Designing a nanobody against a ricin-type beta-trefoil lectin

A phenylalanine on a beta strand, amid leucine and methionine side chains, marks this site on a ricin-type beta-trefoil lectin protein from Pseudomonadota. All structures and binding effects here are model predictions, and experiments might disagree.

Target: MEFVAGKKYKIVNRDSKRVLADSGGKLIVYDGPDQPDQYWFVLDFGAQGYRLMNAVHLGAVIADSGGNPIAYQGPDQPDQYWNIYLDGDGYILRCRPSGDALADVNGLRVSPASGGVQSNQHWLFV

Starting nanobody: QVQLQESGGGLVQAGGSLRLSCAASGSTVSGDLMGWYRQAPGKQREFVAISYLPRTGYAGSVKGRFTISRDNAKNTVYLQMNSLEPEDTAVYYCNVGTEDDQYWGQGTQVTVSA

Predicted complex (target, then binder):
Amino acid sequence: MEFVAGKKYKIVNRDSKRVLADSGGKLIVYDGPDQPDQYWFVLDFGAQGYRLMNAVHLGAVIADSGGNPIAYQGPDQPDQYWNIYLDGDGYILRCRPSGDALADVNGLRVSPASGGVQSNQHWLFV
Amino acid sequence: QVQLQESGGGLVQAGGSLRLSCAASGSTVSGDLMGWYRQAPGKQREFVAISYLPRTGYAGSVKGRFTISRDNAKNTVYLQMNSLEPEDTAVYYCNVGTEDDQYWGQGTQVTVSA
């Protein structure tokens, strides 16, 4: 695996160039100036998958709340674990329970697995 | 290389307190991501508390009862656990994430009896 647990990453959509941010408790894609809430730790839990924890809002992790991606600080749940794999030059992030993929579809969404891999589901970790 | 040794676990009655320690050796970890995780029998490992100075973070289930702290001079992270409940019974693991790698301790058992 390429991810280093203690390194902070920006997670950038390959298509939109917008970055994931935890803006005051709201998970968004953002195309403005660099801010501390745009940095994430990628924590490896082996067979369980990865947790993506905000570097400023420690404890807040990316979760798939019924198709709605959120920054969540609460009990540990399966929808907070992601399978992250390289597809070409970008990473696909699939929520472990559903297999659905994080996407920027003119806004942050979790897109159904049944649609297959779409270009807007590719993310760069920088 | 970083090596981690947890201590401070044991058997305690509900409502009681324990303090876990995690001593790091092999390298100074003062600038690194340090945290506590736990795993109950038959369950997945879950997040408990994390320290990335000057910030700390907690799982919702332990916030207000548990406190993570660090003593950088001793290269050690602590977990003060108050108001313990039977649901806190688990093996508790220390974790350190450096810019190079992630390290886990062997774990220390915490058992909270009703």

Numbering is sequential along each chain, without an antibody scheme. All substitutions were in the nanobody, and each mutant was made from and compared with the best design so far, the template.

(1) S51D, Y52R and Y58T altered CDR2. Ser51 had grazed the target's Leu58, Tyr52 lay against its Lys8 and Phe41, and the nanobody's Tyr58 made a backbone hydrogen bond with its Gln73. Following these substitutions, the predicted complex was far less stable, with no reliable pose. Arginine near a lysine may have been unfavorable, though any of the three could have contributed.

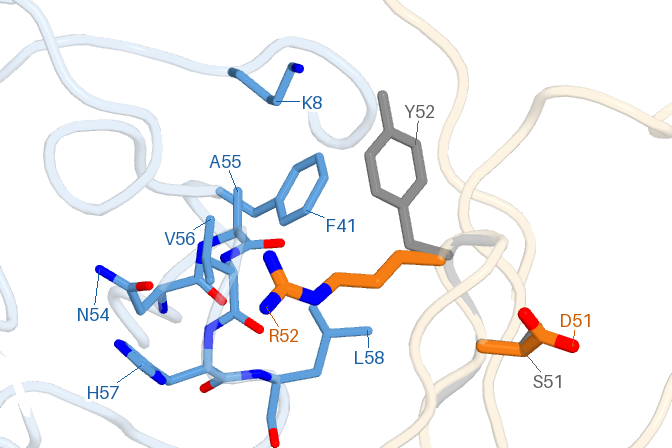
Y52R and S51D, overlaid on the template's pose near target Lys8, Phe41 and Leu58, with old side chains gray, new ones orange and target residues blue. Throughout, dashed lines are the polar contacts of just the one model drawn; a bond that most other predictions lack is treated as absent in the text.

(2) G97N, E99D and D101G replaced CDR3 residues that only brushed the target's stretch from Val4 to Gly6. The computed verdict was improved binding, and this mutant became the template. Asn97 rested against target Gly6 and Leu43, Asp99 met Lys7, and Gly101 stayed peripheral. The nanobody's Tyr52 gained a hydrogen bond to Lys8, and its Gln102 and Trp104 reached Asp44 and Phe45, although Thr98 lost a backbone bond to Gly6. The loop probably sat more snugly through some combination of the three.

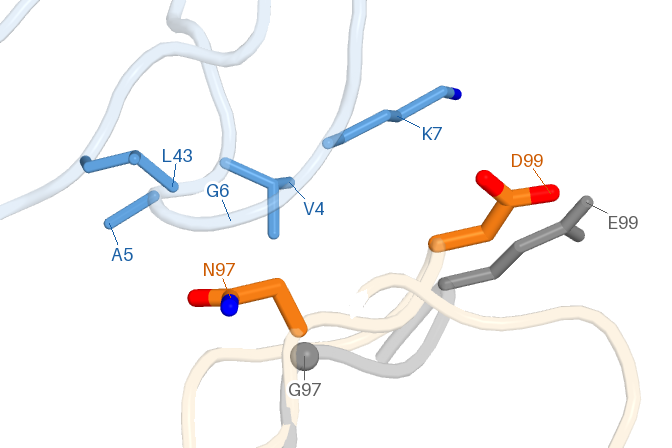
G97N and E99D beside target Gly6, Lys7 and Leu43.

(3) G57W and Q102R came next. Gly57 had skimmed target Leu58, while Gln102 hydrogen-bonded to the backbones of target Ala5 and Asp44 and lay against Leu43. The pair was a large predicted loss for binding, and no trustworthy complex emerged. Arginine may have disrupted the glutamine's close fit, or tryptophan may have lacked room.

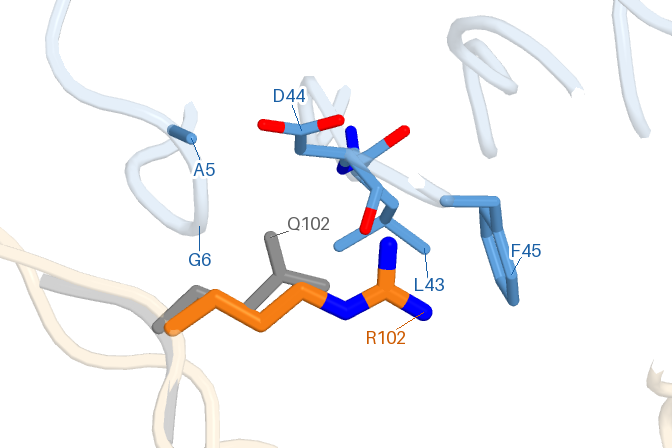
Q102R, overlaid on the template's pose near target Ala5, Leu43 and Asp44.

(4) N97H and D99Q replaced the asparagine against target Gly6 and Leu43 and the aspartate against Lys7. Relative to the template, this mutant was predicted to bind worse. His97 touched target Ala5 and Leu43, Gln99 only grazed Val4, and the nanobody's Tyr52 lost its hydrogen bond to Lys8. Removing a negative charge beside Lys7, or enlarging residue 97, may have shifted the loop.

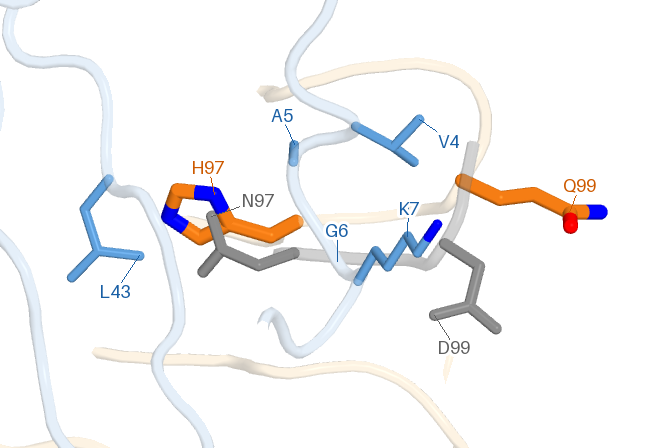
N97H and D99Q near target Val4, Ala5, Lys7 and Leu43.

(5) R55I was paired with N97H. Arg55 had lain along target Val56 and Leu58 and hydrogen-bonded to the Val56 backbone, while Asn97 met Gly6 and Leu43. This variant was modelled to bind far less tightly than the template and found no dependable pose. Isoleucine cannot make that side-chain hydrogen bond, which may explain a steeper fall than in the previous His97 mutant.

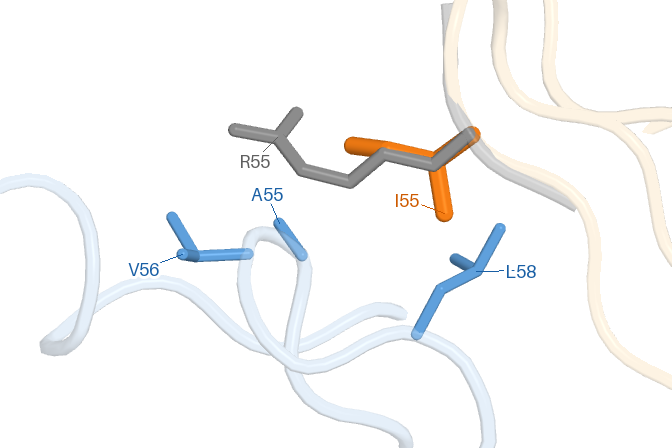
R55I, overlaid on the template's pose near target Val56 and Leu58.

(6) L33I and R55Y changed the CDR1 leucine touching target Phe41 and Leu43, and again the arginine along Val56 and Leu58. Afterwards the computed complex was much less stable, its arrangement uncertain. A rigid ring may have been a poor substitute for flexible arginine, but isoleucine's branching could also have mattered.

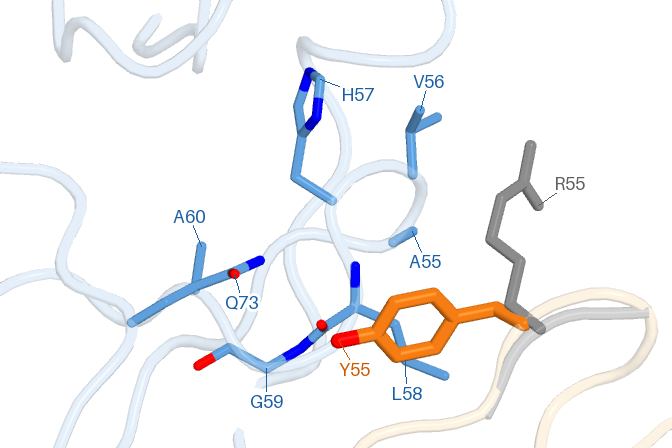
R55Y, overlaid on the template's pose near target Val56, His57 and Leu58.

(7) I50M, Y52I and D100E were combined. Ile50 had contacted target Met53 and Leu58, Tyr52 bonded to Lys8 and touched Phe41 and Leu58, and Asp100 barely reached Val4. The predicted verdict was reduced binding. Met50 only skimmed its partners, Ile52 kept just Leu58, and Glu100 had no lasting contact, while the nanobody's Asp99 left Lys7. Thinner packing on the hydrophobic patch and the missing tyrosine hydroxyl were plausible causes.

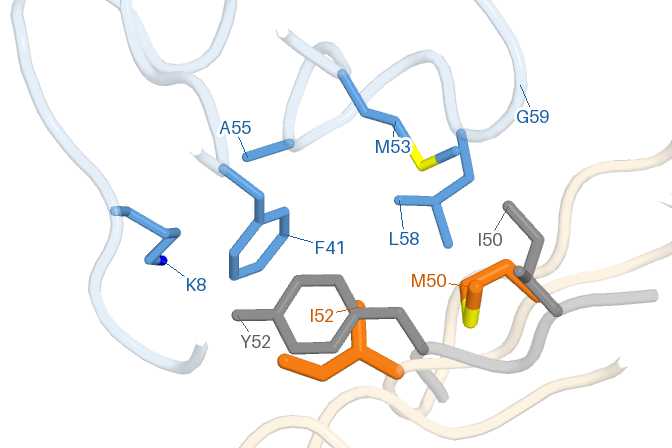
Y52I and I50M near target Lys8, Phe41, Met53 and Leu58.

(8) I50L and D100E revisited the isoleucine on target Met53 and Leu58 and the aspartate near Val4. Together they were a predicted gain for binding and were carried forward. Leu50 kept both partners and the nanobody's Leu33 now reached Met53, although its Arg45 lost a backbone bond with Gln48. Since Glu100 still hardly touched the target, leucine's shape seemed the likelier explanation, but it was not tested alone.

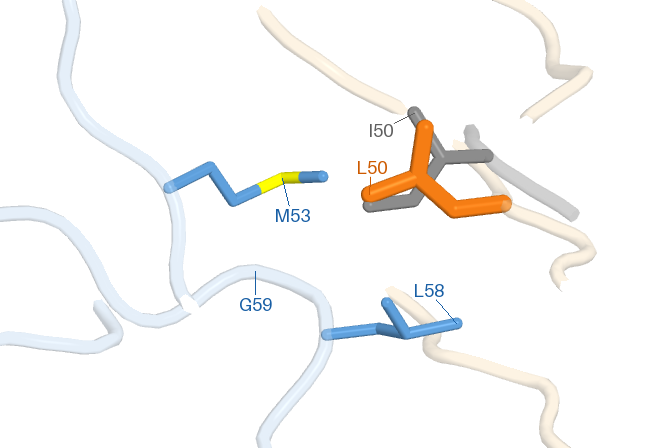
I50L beside target Met53, Leu58 and Gly59.

(9) Y52E and N97S replaced the tyrosine spanning target Lys8, Phe41 and Leu58 and the asparagine on Gly6 and Leu43. Compared with the template, the mutant was expected to bind far worse, and it had no credible pose. Glutamate might pair with lysine, but it would bring charge to a hydrophobic surface, and serine would fill less space than asparagine.

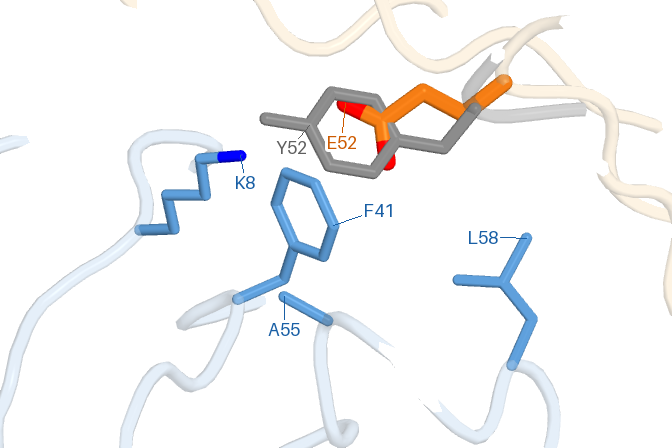
Y52E near target Lys8, Phe41 and Leu58.

(10) D99Y and E100L altered the acidic residues against target Lys7 and at the fringe of Val4. This variant was predicted to hold the target much less tightly, and its placement was unresolved. Losing both negative charges near a lysine, and adding hydrophobic bulk there, probably suited this edge poorly.

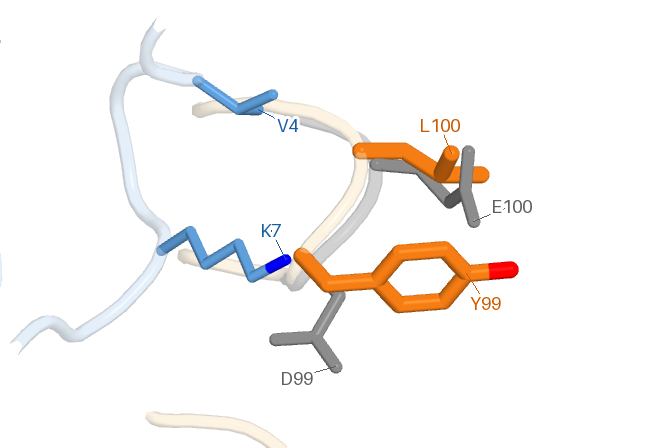
D99Y and E100L, overlaid on the template's pose near target Val4 and Lys7.

(11) L50I and N97E changed the residues on target Met53 and Leu58, and on Gly6 and Leu43, respectively. With both in place, the modelled complex was far less stable and lacked a convincing pose. Earlier templates had accommodated Ile50, so suspicion fell mainly on Glu97, a longer, charged side chain close to the target's Leu43 and Asp44.

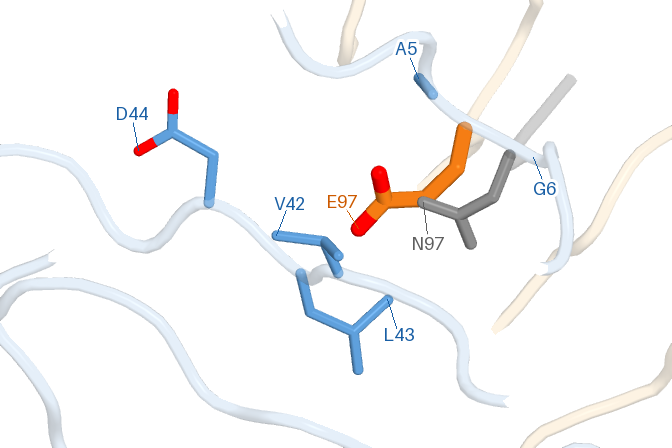
N97E near target Gly6, Leu43 and Asp44.

(12) L33F, L50Y and D99N were made together. Leu33 had touched target Phe41 and Met53, Leu50 met Met53 and Leu58, and Asp99 lay against Lys7. The computed verdict was sharply reduced binding, with no settled geometry. Two new rings may have crowded the space around Met53, and asparagine also removed the charge beside Lys7.

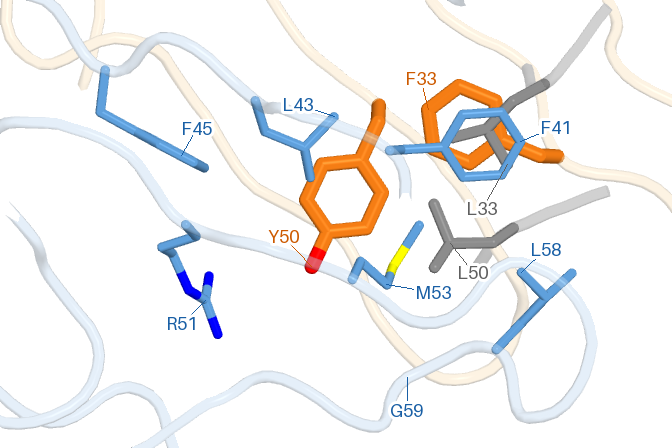
L33F and L50Y near target Phe41, Met53 and Leu58.

(13) L50P, Y52I and D99N replaced the leucine on target Met53 and Leu58, the tyrosine on Lys8, Phe41 and Leu58, and the aspartate on Lys7. The set was a heavy predicted loss for binding, leaving no reliable pose. Proline could have distorted the nanobody's strand, and the other two substitutions removed chemistry suited to the lysines.

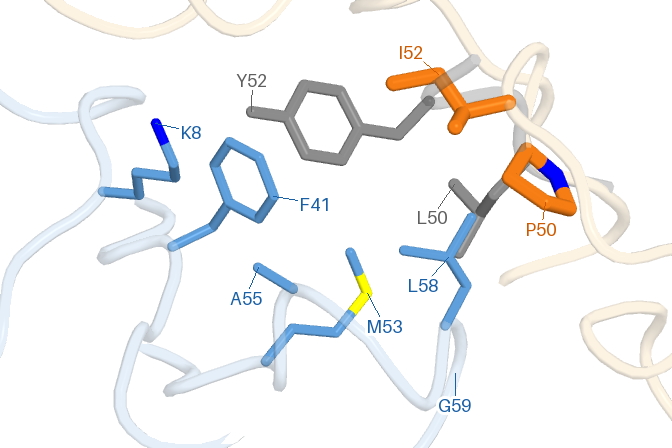
Y52I and L50P, overlaid on the template's pose near target Lys8, Phe41, Met53 and Leu58.

(14) G31D and L33A altered CDR1, where Gly31 had no lasting contact and Leu33 touched target Phe41 and Met53. This mutant was predicted to bind better than the template and replaced it. Asp31 stayed clear of the target, and Ala33 retained Phe41. The nanobody's Phe47 took up contact with Met53 as Leu50 lost it, and Thr98 formed a backbone hydrogen bond with Lys7. A smaller residue 33 may have let the surfaces settle together, though an indirect effect of Asp31 remained possible.

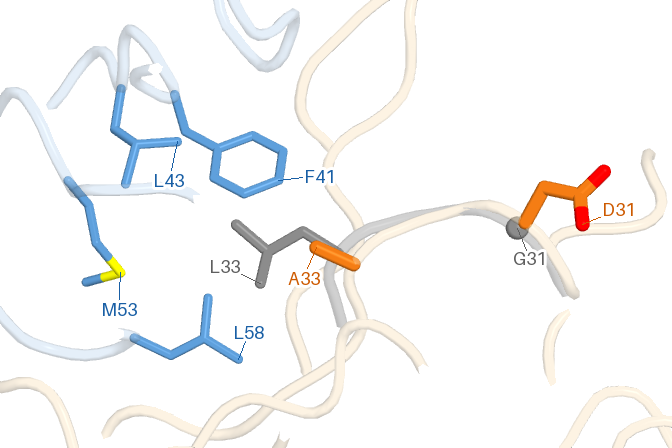
L33A and G31D, with target Phe41, Leu43, Met53 and Leu58.

(15) L50P and G101N changed the leucine on target Leu58 and the glycine skimming Val4, Ala5 and Gly6. The variant was modelled to bind much less tightly than the template, without a dependable pose. Proline was again a suspect, and asparagine may have restricted a turn that benefited from glycine's flexibility.

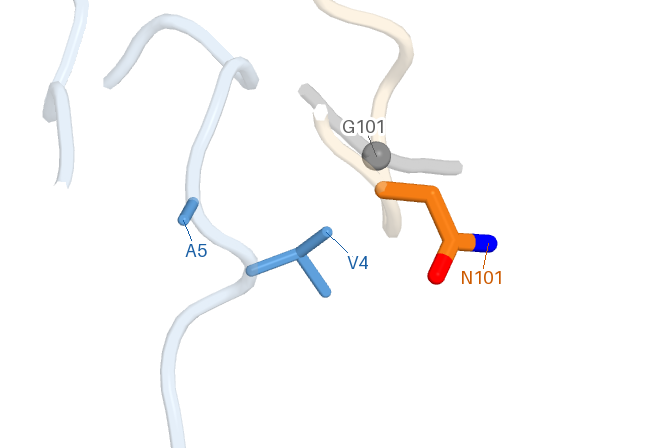
G101N, overlaid on the template's pose near target Val4 and Ala5.

(16) R55F and D99E replaced the arginine along target Val56 and Leu58 and the aspartate on Lys7. Following these substitutions, the predicted complex was far less stable and could not be placed with confidence. Glutamate kept the charge and had been present at the start, so another hydrophobic replacement for Arg55 was the stronger suspect, although side-chain length at 99 may also have counted.

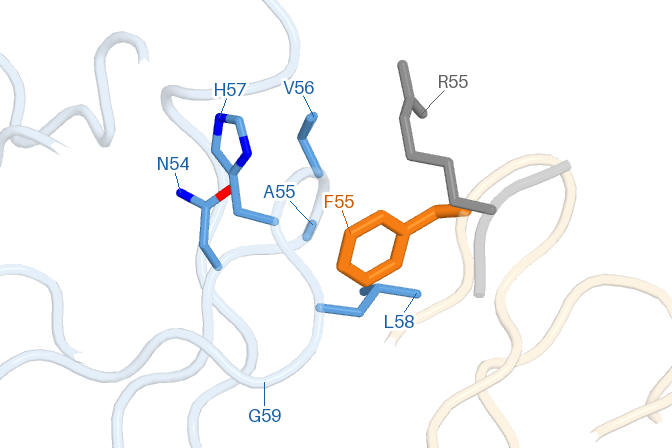
R55F, overlaid on the template's pose near target Val56, His57 and Leu58.

The best design overall was mutant 14, carrying G31D, L33A, I50L, G97N, E99D, D100E and D101G. It was predicted to bind far better than the starting nanobody, with a confidently modelled interface.

Final nanobody: QVQLQESGGGLVQAGGSLRLSCAASGSTVSDDAMGWYRQAPGKQREFVALSYLPRTGYAGSVKGRFTISRDNAKNTVYLQMNSLEPEDTAVYYCNVNTDEGQYWGQGTQVTVSA

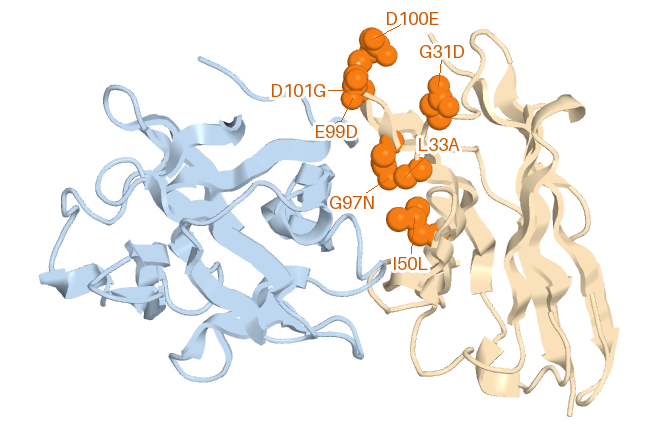
The final complex, with the target pale blue, the nanobody pale orange and side chains that differ from the start as orange spheres.

Because substitutions always came in groups, preferences at single positions remain inferences. Over the target's Phe41, Met53 and Leu58, the predictions favored hydrophobic packing of modest bulk: a small Ala33, Leu50 and the framework's Phe47. They favored Tyr52, whose ring covered Phe41 and Leu58 while it hydrogen-bonded to Lys8, and a long, polar-tipped Arg55 along Val56 and Leu58.

Along the target's Ala5 to Lys7 and its Leu43 and Asp44, they favored compact polar residues and backbone hydrogen bonds: Asn97, Thr98, an acidic Asp99 beside Lys7, and Gln102, with a flexible Gly101 nearby. The nanobody's Tyr37 and Trp104 supplied aromatic packing on target Phe45, while its Gln44 and Tyr58 hydrogen-bonded to Gln48 and Gln73, respectively.

The predictions disfavored mutants that replaced Tyr52, made residue 55 hydrophobic, put rings at 33 and 50 or proline at 50, exchanged Asn97 for histidine, serine or glutamate, or removed the negative charge at 99.